Side-chain swaps in a minibinder against a Commensalibacter nitroreductase domain-containing protein

The target was a nitroreductase domain-containing protein from Commensalibacter, or possibly one domain of it: MNLKQIIHQRYATKKYNPNKKIPADLIEQLIELLQYTPTSINSQPYHFIVTGNPDGKKRVASSMASDFFIFNHDKVIDSSHSIVICSKTSIDRNYLTKTIQKAYNDGRINSLEKVEQQVNQYMSFVDLHNKVEHNAKSWMGKQCYIALGYLLLGAAALGIDATPIEGFDSKALDKEFNLTEQGYTSLVVVTLGYHADDDIFASLPKSRLDKDDLFTFC

The starting design was a minibinder of 64 residues: SAEQILREADLLASTLRPDHRARFLRFIEREARELAREKGEDPDDPSDETVAEVAAKVLSFLFY

This is the structural model for those sequences.
């Protein structure tokens, strides 16, 4: 399937077939895709909760139990898998040292002196975001949504239906998985699976602004 | 229009299992009563526009 077909065919699935499961090898491809998401200064400020069993799905769906969010509950239950995309709540020097030491161990950086220099440079960048945006959380959330974009397109390329969901109780989800204590917060729940034959939203035409509204060519 | 929004909310509700459908509709009813009161309408008979405003807020959590 080519890119044009993918972008016109995928849609936010509203009803999943609960009897169709994503093969394990395709889930592993999506996990690798998420791991290799490009991020500013290679900050990797994401954390992913991946579940495909009934108990794990019920735990994620518990964040959609209130009347306000109940319309999203069964999308999680009936999907093959769910991935919760989480963001770090802060980045400090210890964390940056971890990522940059890993780059040294992997051969991307060739001296320990360069490791320390890069930690200093990247910490200054994080400090700038703390000043400009009152905290770095907005910037980290943007990095995590790069992973969201990767996941939506990658799933479609593998013939997997995906729905990103912001309509959930993030405080409840964060508590359910003890995310706050680990230094994370949930941003978006992505359901993954195969749409039901009677998902009437599958046939709705897409609507987007005209190219002249969205693009400047120069 | 209010009529289109209400039709879309009914369509979404029809995809839900009965107990979730009841909770979804009860939530919209409850919020519409409160909004009607704030707007000076009869809370027991909110206008279609008021009900649609509540429904639209819930529908806004449908996706990108």
């Amino acid at each position: 399937m080519n890119l044009k077909q993918i972008i016109h065919q995928r849609y936010a699935t509203k009803k999943y077939n609960p009897n169709k499961k994503i093969p394990a090898d395709l889930i592993e491809q999506l996990i690798e895709l998420l791991q290799y998401t490009p991020t500013s200064i290679n900050s990797q400020p994401y954390h992913f909760i991946v579940t495909g069993n009934p108990d794990g799905k019920k735990r994620v769906a518990s964040s959609m139990a209130s009347d306000f969010f109940i319309f999203n509950h069964d999308k999680v239950i009936d999907s093959s898998h769910s991935i919760v995309i989480c963001s770090k709540t802060s980045i400090d020097r210890n964390y940056l040292t971890k990522t940059i030491q890993k780059a040294y161990n992997d051969g991307r950086i060739n001296s320990l002196e360069k490791v320390e220099q890069q930690v200093n440079q990247y910490m200054s960048f994080v400090d700038l975001h703390n000043k400009v945006e009152h905290n770095a959380k907005s910037w980290m959330g943007k990095q995590c949504y790069i992973a969201l974009g990767y996941l939506l397109l990658g799933a479609a390329a593998l013939g997997i239906d995906a729905t990103p969901i912001e309509g959930f109780d993030s405080k409840a989800l964060d508590k359910e998985f003890n995310l706050t204590e680990q230094g994370y917060t949930s941003l978006v729940v992505v359901t993954l699976g195969y749409h039901a034959d009677d998902d009437i939203f599958a046939s709705l035409p897409k609507s987007r602004l005209d190219k002249d509204d969205l693009f400047t060519f120069c | 229009s209010a009529e289109q929004i209400l039709r879309e909310a009914d369509l979404l509700a029809s995809t839900l299992r009965p107990d979730h459908r009841a909770r979804f509709l009860r939530f919209i009813e409850r919020e519409a009563r409160e909004l009607a009161r704030e707007k000076g309408e009869d809370p027991d008979d909110p206008s279609d526009e008021t009900v649609a405003e509540v429904a639209a807020k819930v529908l806004s959590f449908l996706f990108y």

The site on the target included a helical stretch where the hydrophobic F68, F69, I70 and F71 lay among the acidic D67, D74 and D78. It also took in I200 and F201, along with loops carrying K14, P164, E166 and R208. The binder faced it with three helices and a short tail.

All the structures and binding effects described here were computed, and none was measured. Each mutant was compared with the baseline, meaning the best design up to that point.

We begin with V58I, in the binder's third helix, whose predicted effect was strongly positive. Valine and isoleucine both rested against the target's F68 and F71, so the extra carbon probably filled that space more snugly. Elsewhere, binder T15 reached target K14 and binder R17 gained a backbone hydrogen bond to target D74, while binder Y64 lost its hydrogen bond to target E166. This mutant became the baseline.

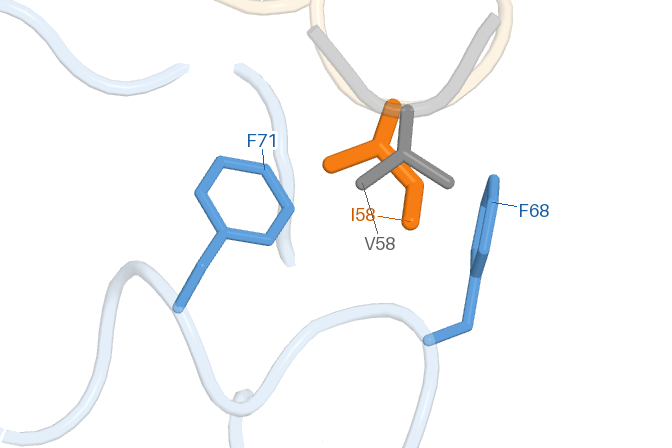
V58I is shown beside target F68 and F71, with the old side chain gray, the new one orange and target residues blue. Only one of the repeated predictions is pictured each time, with dashes for its possible hydrogen bonds; the discussion ignores those that don't recur across predictions.

L12N+R17K changed the first helix and the loop after it, and was predicted to diminish binding sharply. The polar asparagine left target F71, which leucine had covered, for F201. Lysine kept the backbone hydrogen bond to target D74 but lacked arginine's salt bridges to D74 and D78. Either loss could have been responsible, and neither swap was kept.

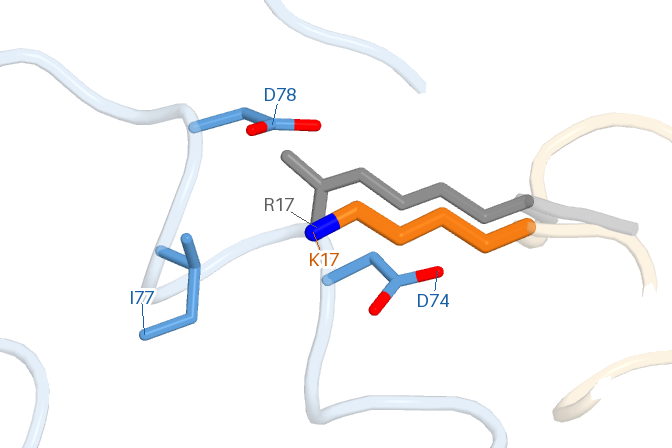
R17K is shown with target D74, I77 and D78.

For F24V, in the second helix, the predicted effect was strongly negative. The phenylalanine had lain against target F71, and the mutant could not be placed on the target with confidence. Valine was plausibly too short to replace that contact between rings, and it is also less comfortable in a helix.

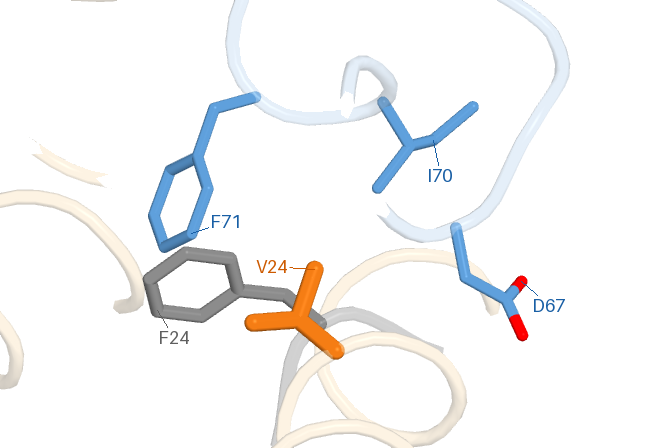
F24V appears alongside target D67, I70 and F71.

One turn along, F27G was predicted to diminish binding. The ring had leaned on target D67 and F68, which glycine hardly reached. Binder E31 picked up a contact with target F68, but binder T15 and R17 lost contacts with target K14 and D74, respectively. Removing the side chain likely left a gap and may have loosened the helix.

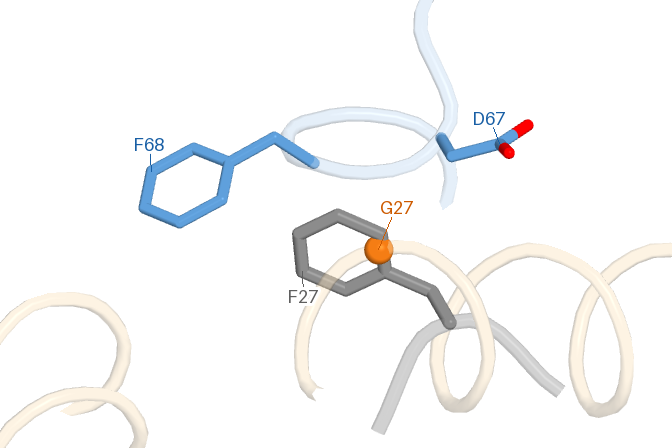
F27G is drawn with target D67 and F68.

Next came T15Q+R17N, in the first helix and adjoining loop, with a large negative predicted effect. Glutamine gave up threonine's contact with target K14, but met K15 and hydrogen-bonded to D199 and the backbone of I200. Asparagine hydrogen-bonded to target D74, yet being neutral it could not replace arginine's salt bridges. The new bonds apparently did not repay the losses, though the blame could not be assigned to one swap.

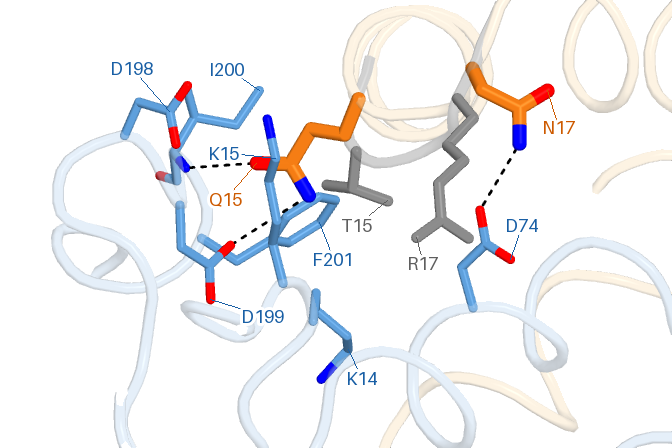
T15Q+R17N is shown among target K14, K15, D74, D198, D199, I200 and F201.

L16Q+F63W, pairing a swap in the loop after the first helix with one in the tail, was predicted to boost binding. Glutamine stayed against target F71, as leucine had. Tryptophan preserved the backbone hydrogen bond to target K14 and the contacts with P164 and E166, and extended to Y145. The larger ring may have fitted better, or glutamine may have suited the loop. Both swaps joined V58I in the baseline.

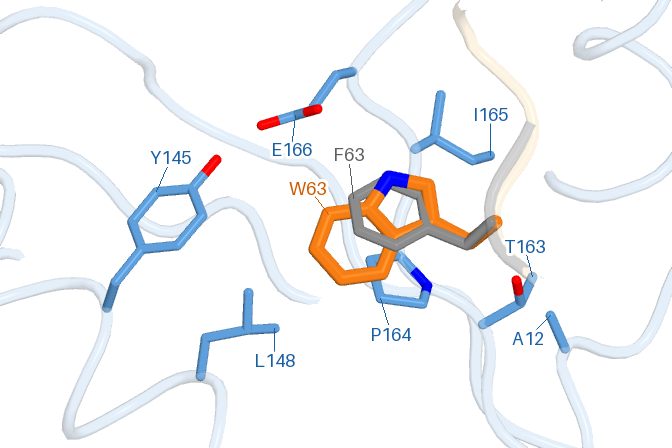
F63W appears with target A12, Y145, L148, T163, P164, I165 and E166.

The predicted effect of R23K+K57R, in the second and third helices, was negative. Binder R23 had formed a salt bridge with target D67, hydrogen-bonded to the backbone of A65 and rested on I70. Lysine only grazed D67 and I70, while binder position 57 barely met target F68 with either residue. That made R23K the likelier cause, since lysine has arginine's charge without its reach or its broad hydrogen-bonding group.

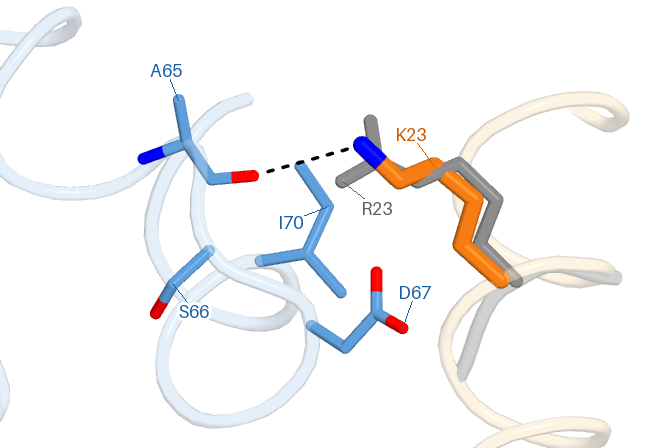
R23K is drawn beside target A65, S66, D67 and I70.

At the same position, R23F was predicted to diminish binding greatly. No reliable arrangement of the complex emerged, so there were no new contacts to inspect. A phenyl ring can supply neither a salt bridge to target D67 nor a hydrogen bond to A65, which presumably mattered.

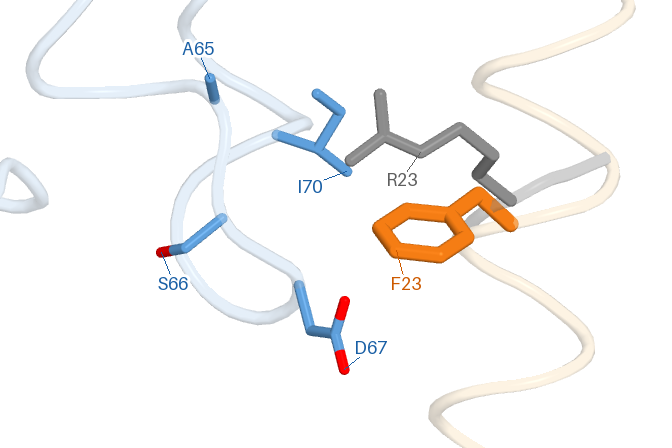
R23F is shown with target A65, S66, D67 and I70.

S14D+H20L, in the first and second helices, had a strongly negative predicted effect, and the mutant's placement was uncertain. Binder S14 had only brushed target K15 and I200, whereas H20 had nestled against target I70, H73 and D74, hydrogen-bonding to D74. Leucine's inability to make that bond offered one explanation, although the added negative charge could also have hurt.

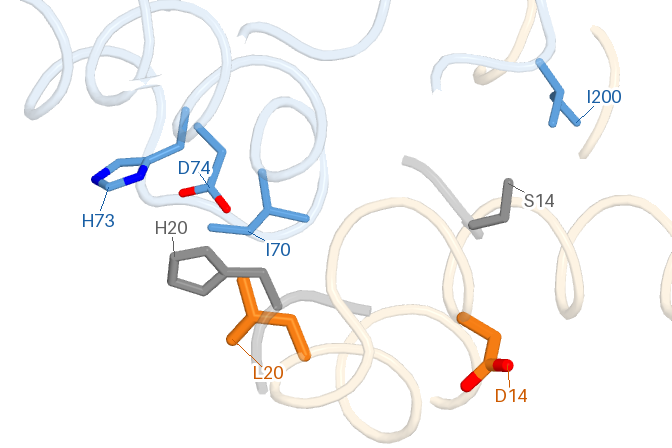
S14D+H20L appears with target I70, H73, D74 and I200.

Where the third helix ran into the tail, F61I+L62G was predicted to diminish binding severely. Isoleucine held on to target F68 and F69 and added F71, but lost the ring's reach to E166 and G167. Glycine made no lasting contact where leucine had touched target K14 and F71. Together, the swaps probably removed too much hydrophobic surface.

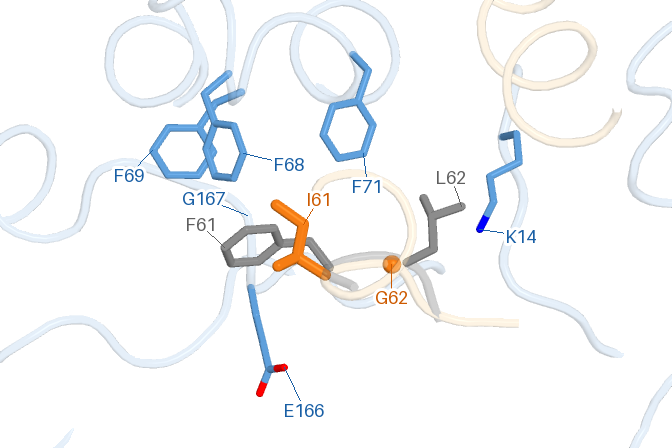
F61I+L62G is drawn among target K14, F68, F69, F71, E166 and G167.

With F27Y+W63F, in the second helix and tail, the predicted effect was roughly neutral, and the baseline stood. Tyrosine lay against target D67 and F68 just as phenylalanine had. The smaller ring at binder position 63 lost target Y145 but retained K14, P164 and E166. Unless the swaps offset each other, either ring seemed acceptable at each position, which is a reason not to credit tryptophan alone for the gain from L16Q+F63W.

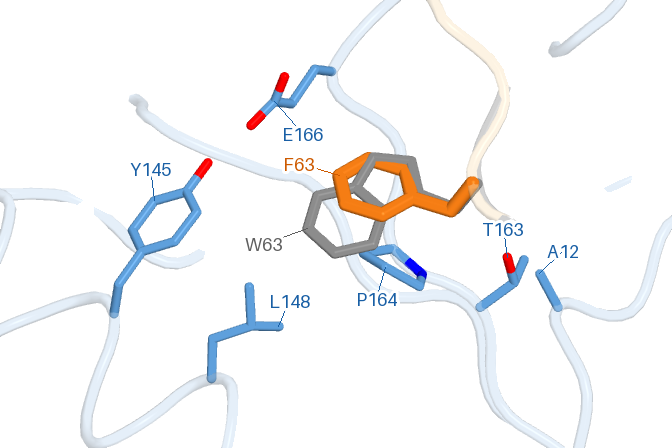
W63F is shown beside target A12, Y145, L148, T163, P164 and E166.

A large negative effect was predicted for H20K+W63L, again in the second helix and tail. Lysine kept histidine's neighbors and formed a salt bridge with target D74. Leucine, however, lost target Y145, P164 and E166, along with the backbone hydrogen bond to K14. The binder's first helix gained some contacts, but its R17 loosened from target D74 and its I58 left target F71. The missing ring was a reasonable suspect, without clearing the lysine.

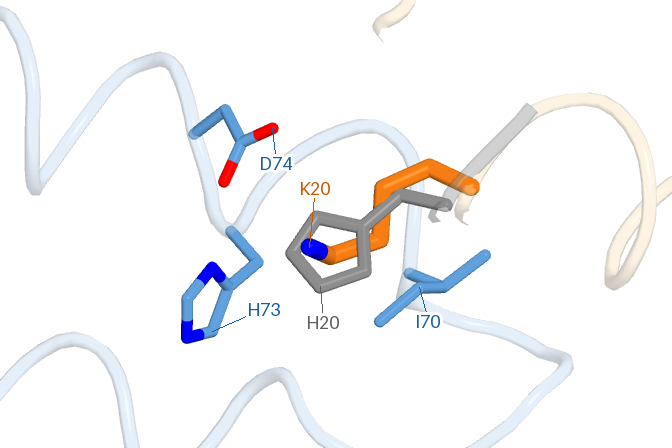
H20K appears beside target I70, H73 and D74.

W63V, on its own, was predicted to diminish binding sharply. Valine found no stable partner in place of tryptophan's, and the neighboring binder Y64 lost its backbone hydrogen bond to target R208. Taken with the other variants here, this suggested that the tail needed an aromatic ring to reach the surface around target P164.

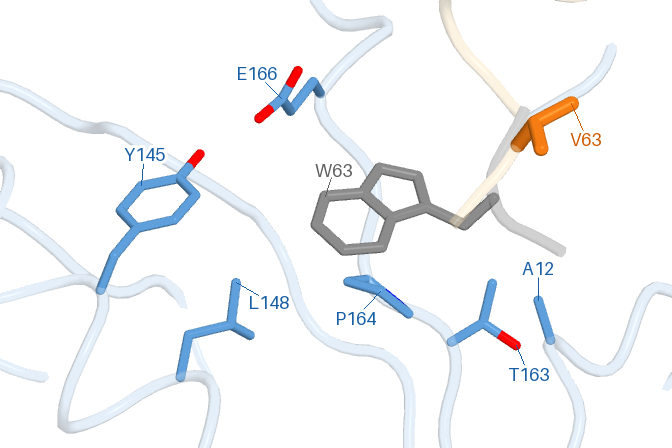
W63V is drawn with target A12, Y145, L148, T163, P164 and E166.

Back in the third helix, I58P had a strongly negative predicted effect. Proline still touched target F68 and F71, so the local contacts did not explain it. Proline lacks the amide hydrogen that a helix relies on, and may have distorted this one. Distant contacts did shift, with binder T15 leaving target K14 and binder R17 losing its backbone hydrogen bond to target D74.

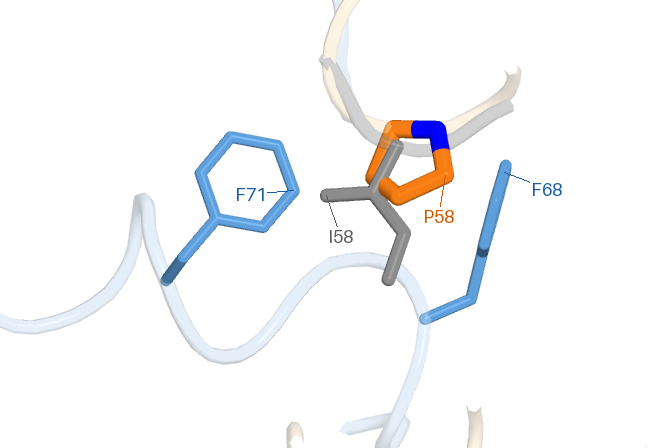
I58P is shown against target F68 and F71.

L11M+Y64D, in the first helix and at the tip of the tail, was predicted to boost binding. The longer methionine kept leucine's contacts with target I200 and F201 and added L204. Aspartate retained the backbone hydrogen bond to target R208, formed a salt bridge with it and touched K206. Each swap seemed to suit its surroundings, one hydrophobic and the other basic, but neither was tested alone. Both were carried forward.

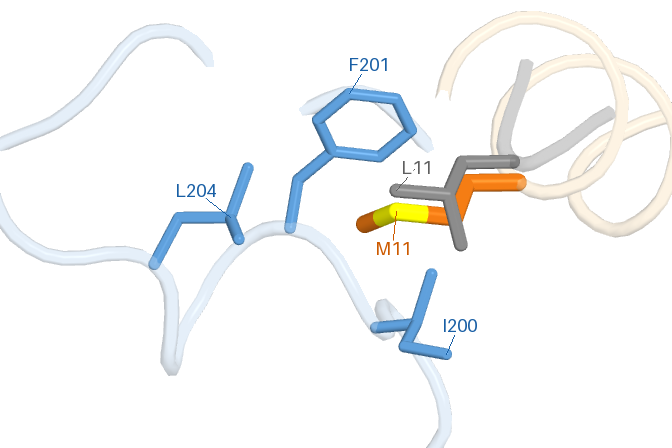
L11M appears with target I200, F201 and L204.

The best design overall was therefore L11M+L16Q+V58I+F63W+Y64D. It had a confidently modelled interface and was predicted to bind far better than the start.

Its sequence was: SAEQILREADMLASTQRPDHRARFLRFIEREARELAREKGEDPDDPSDETVAEVAAKILSFLWD

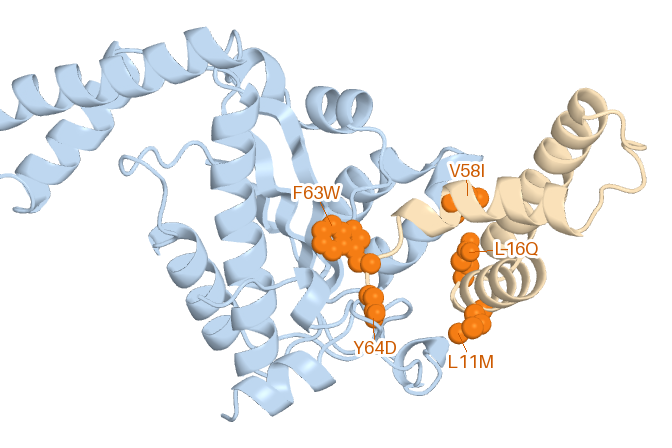
The whole final complex is shown with the target pale blue, the binder pale orange and the side chains that differ from the start as orange spheres.

So what did this target want from a binder? The predictions favored close hydrophobic cover for target F68 and F71, supplied by isoleucine at binder position 58, aromatic rings at 24, 27 and 61, and leucines at 12 and 62. Beside that patch, they favored binder R17, H20 and R23 facing the target's acidic D78, D74 and D67. In the tail, they favored tryptophan or phenylalanine at 63, near target P164. Methionine at binder position 11, against target I200, F201 and L204, was favored together with aspartate at 64, beside target R208. The evidence was most direct for binder positions 23, 24, 27, 58 and 63, which were changed singly.

The predictions argued against shrinking the binder's aromatic side chains, putting glycine or proline into its contacting helices, and replacing the arginines at 17 and 23, even with lysine.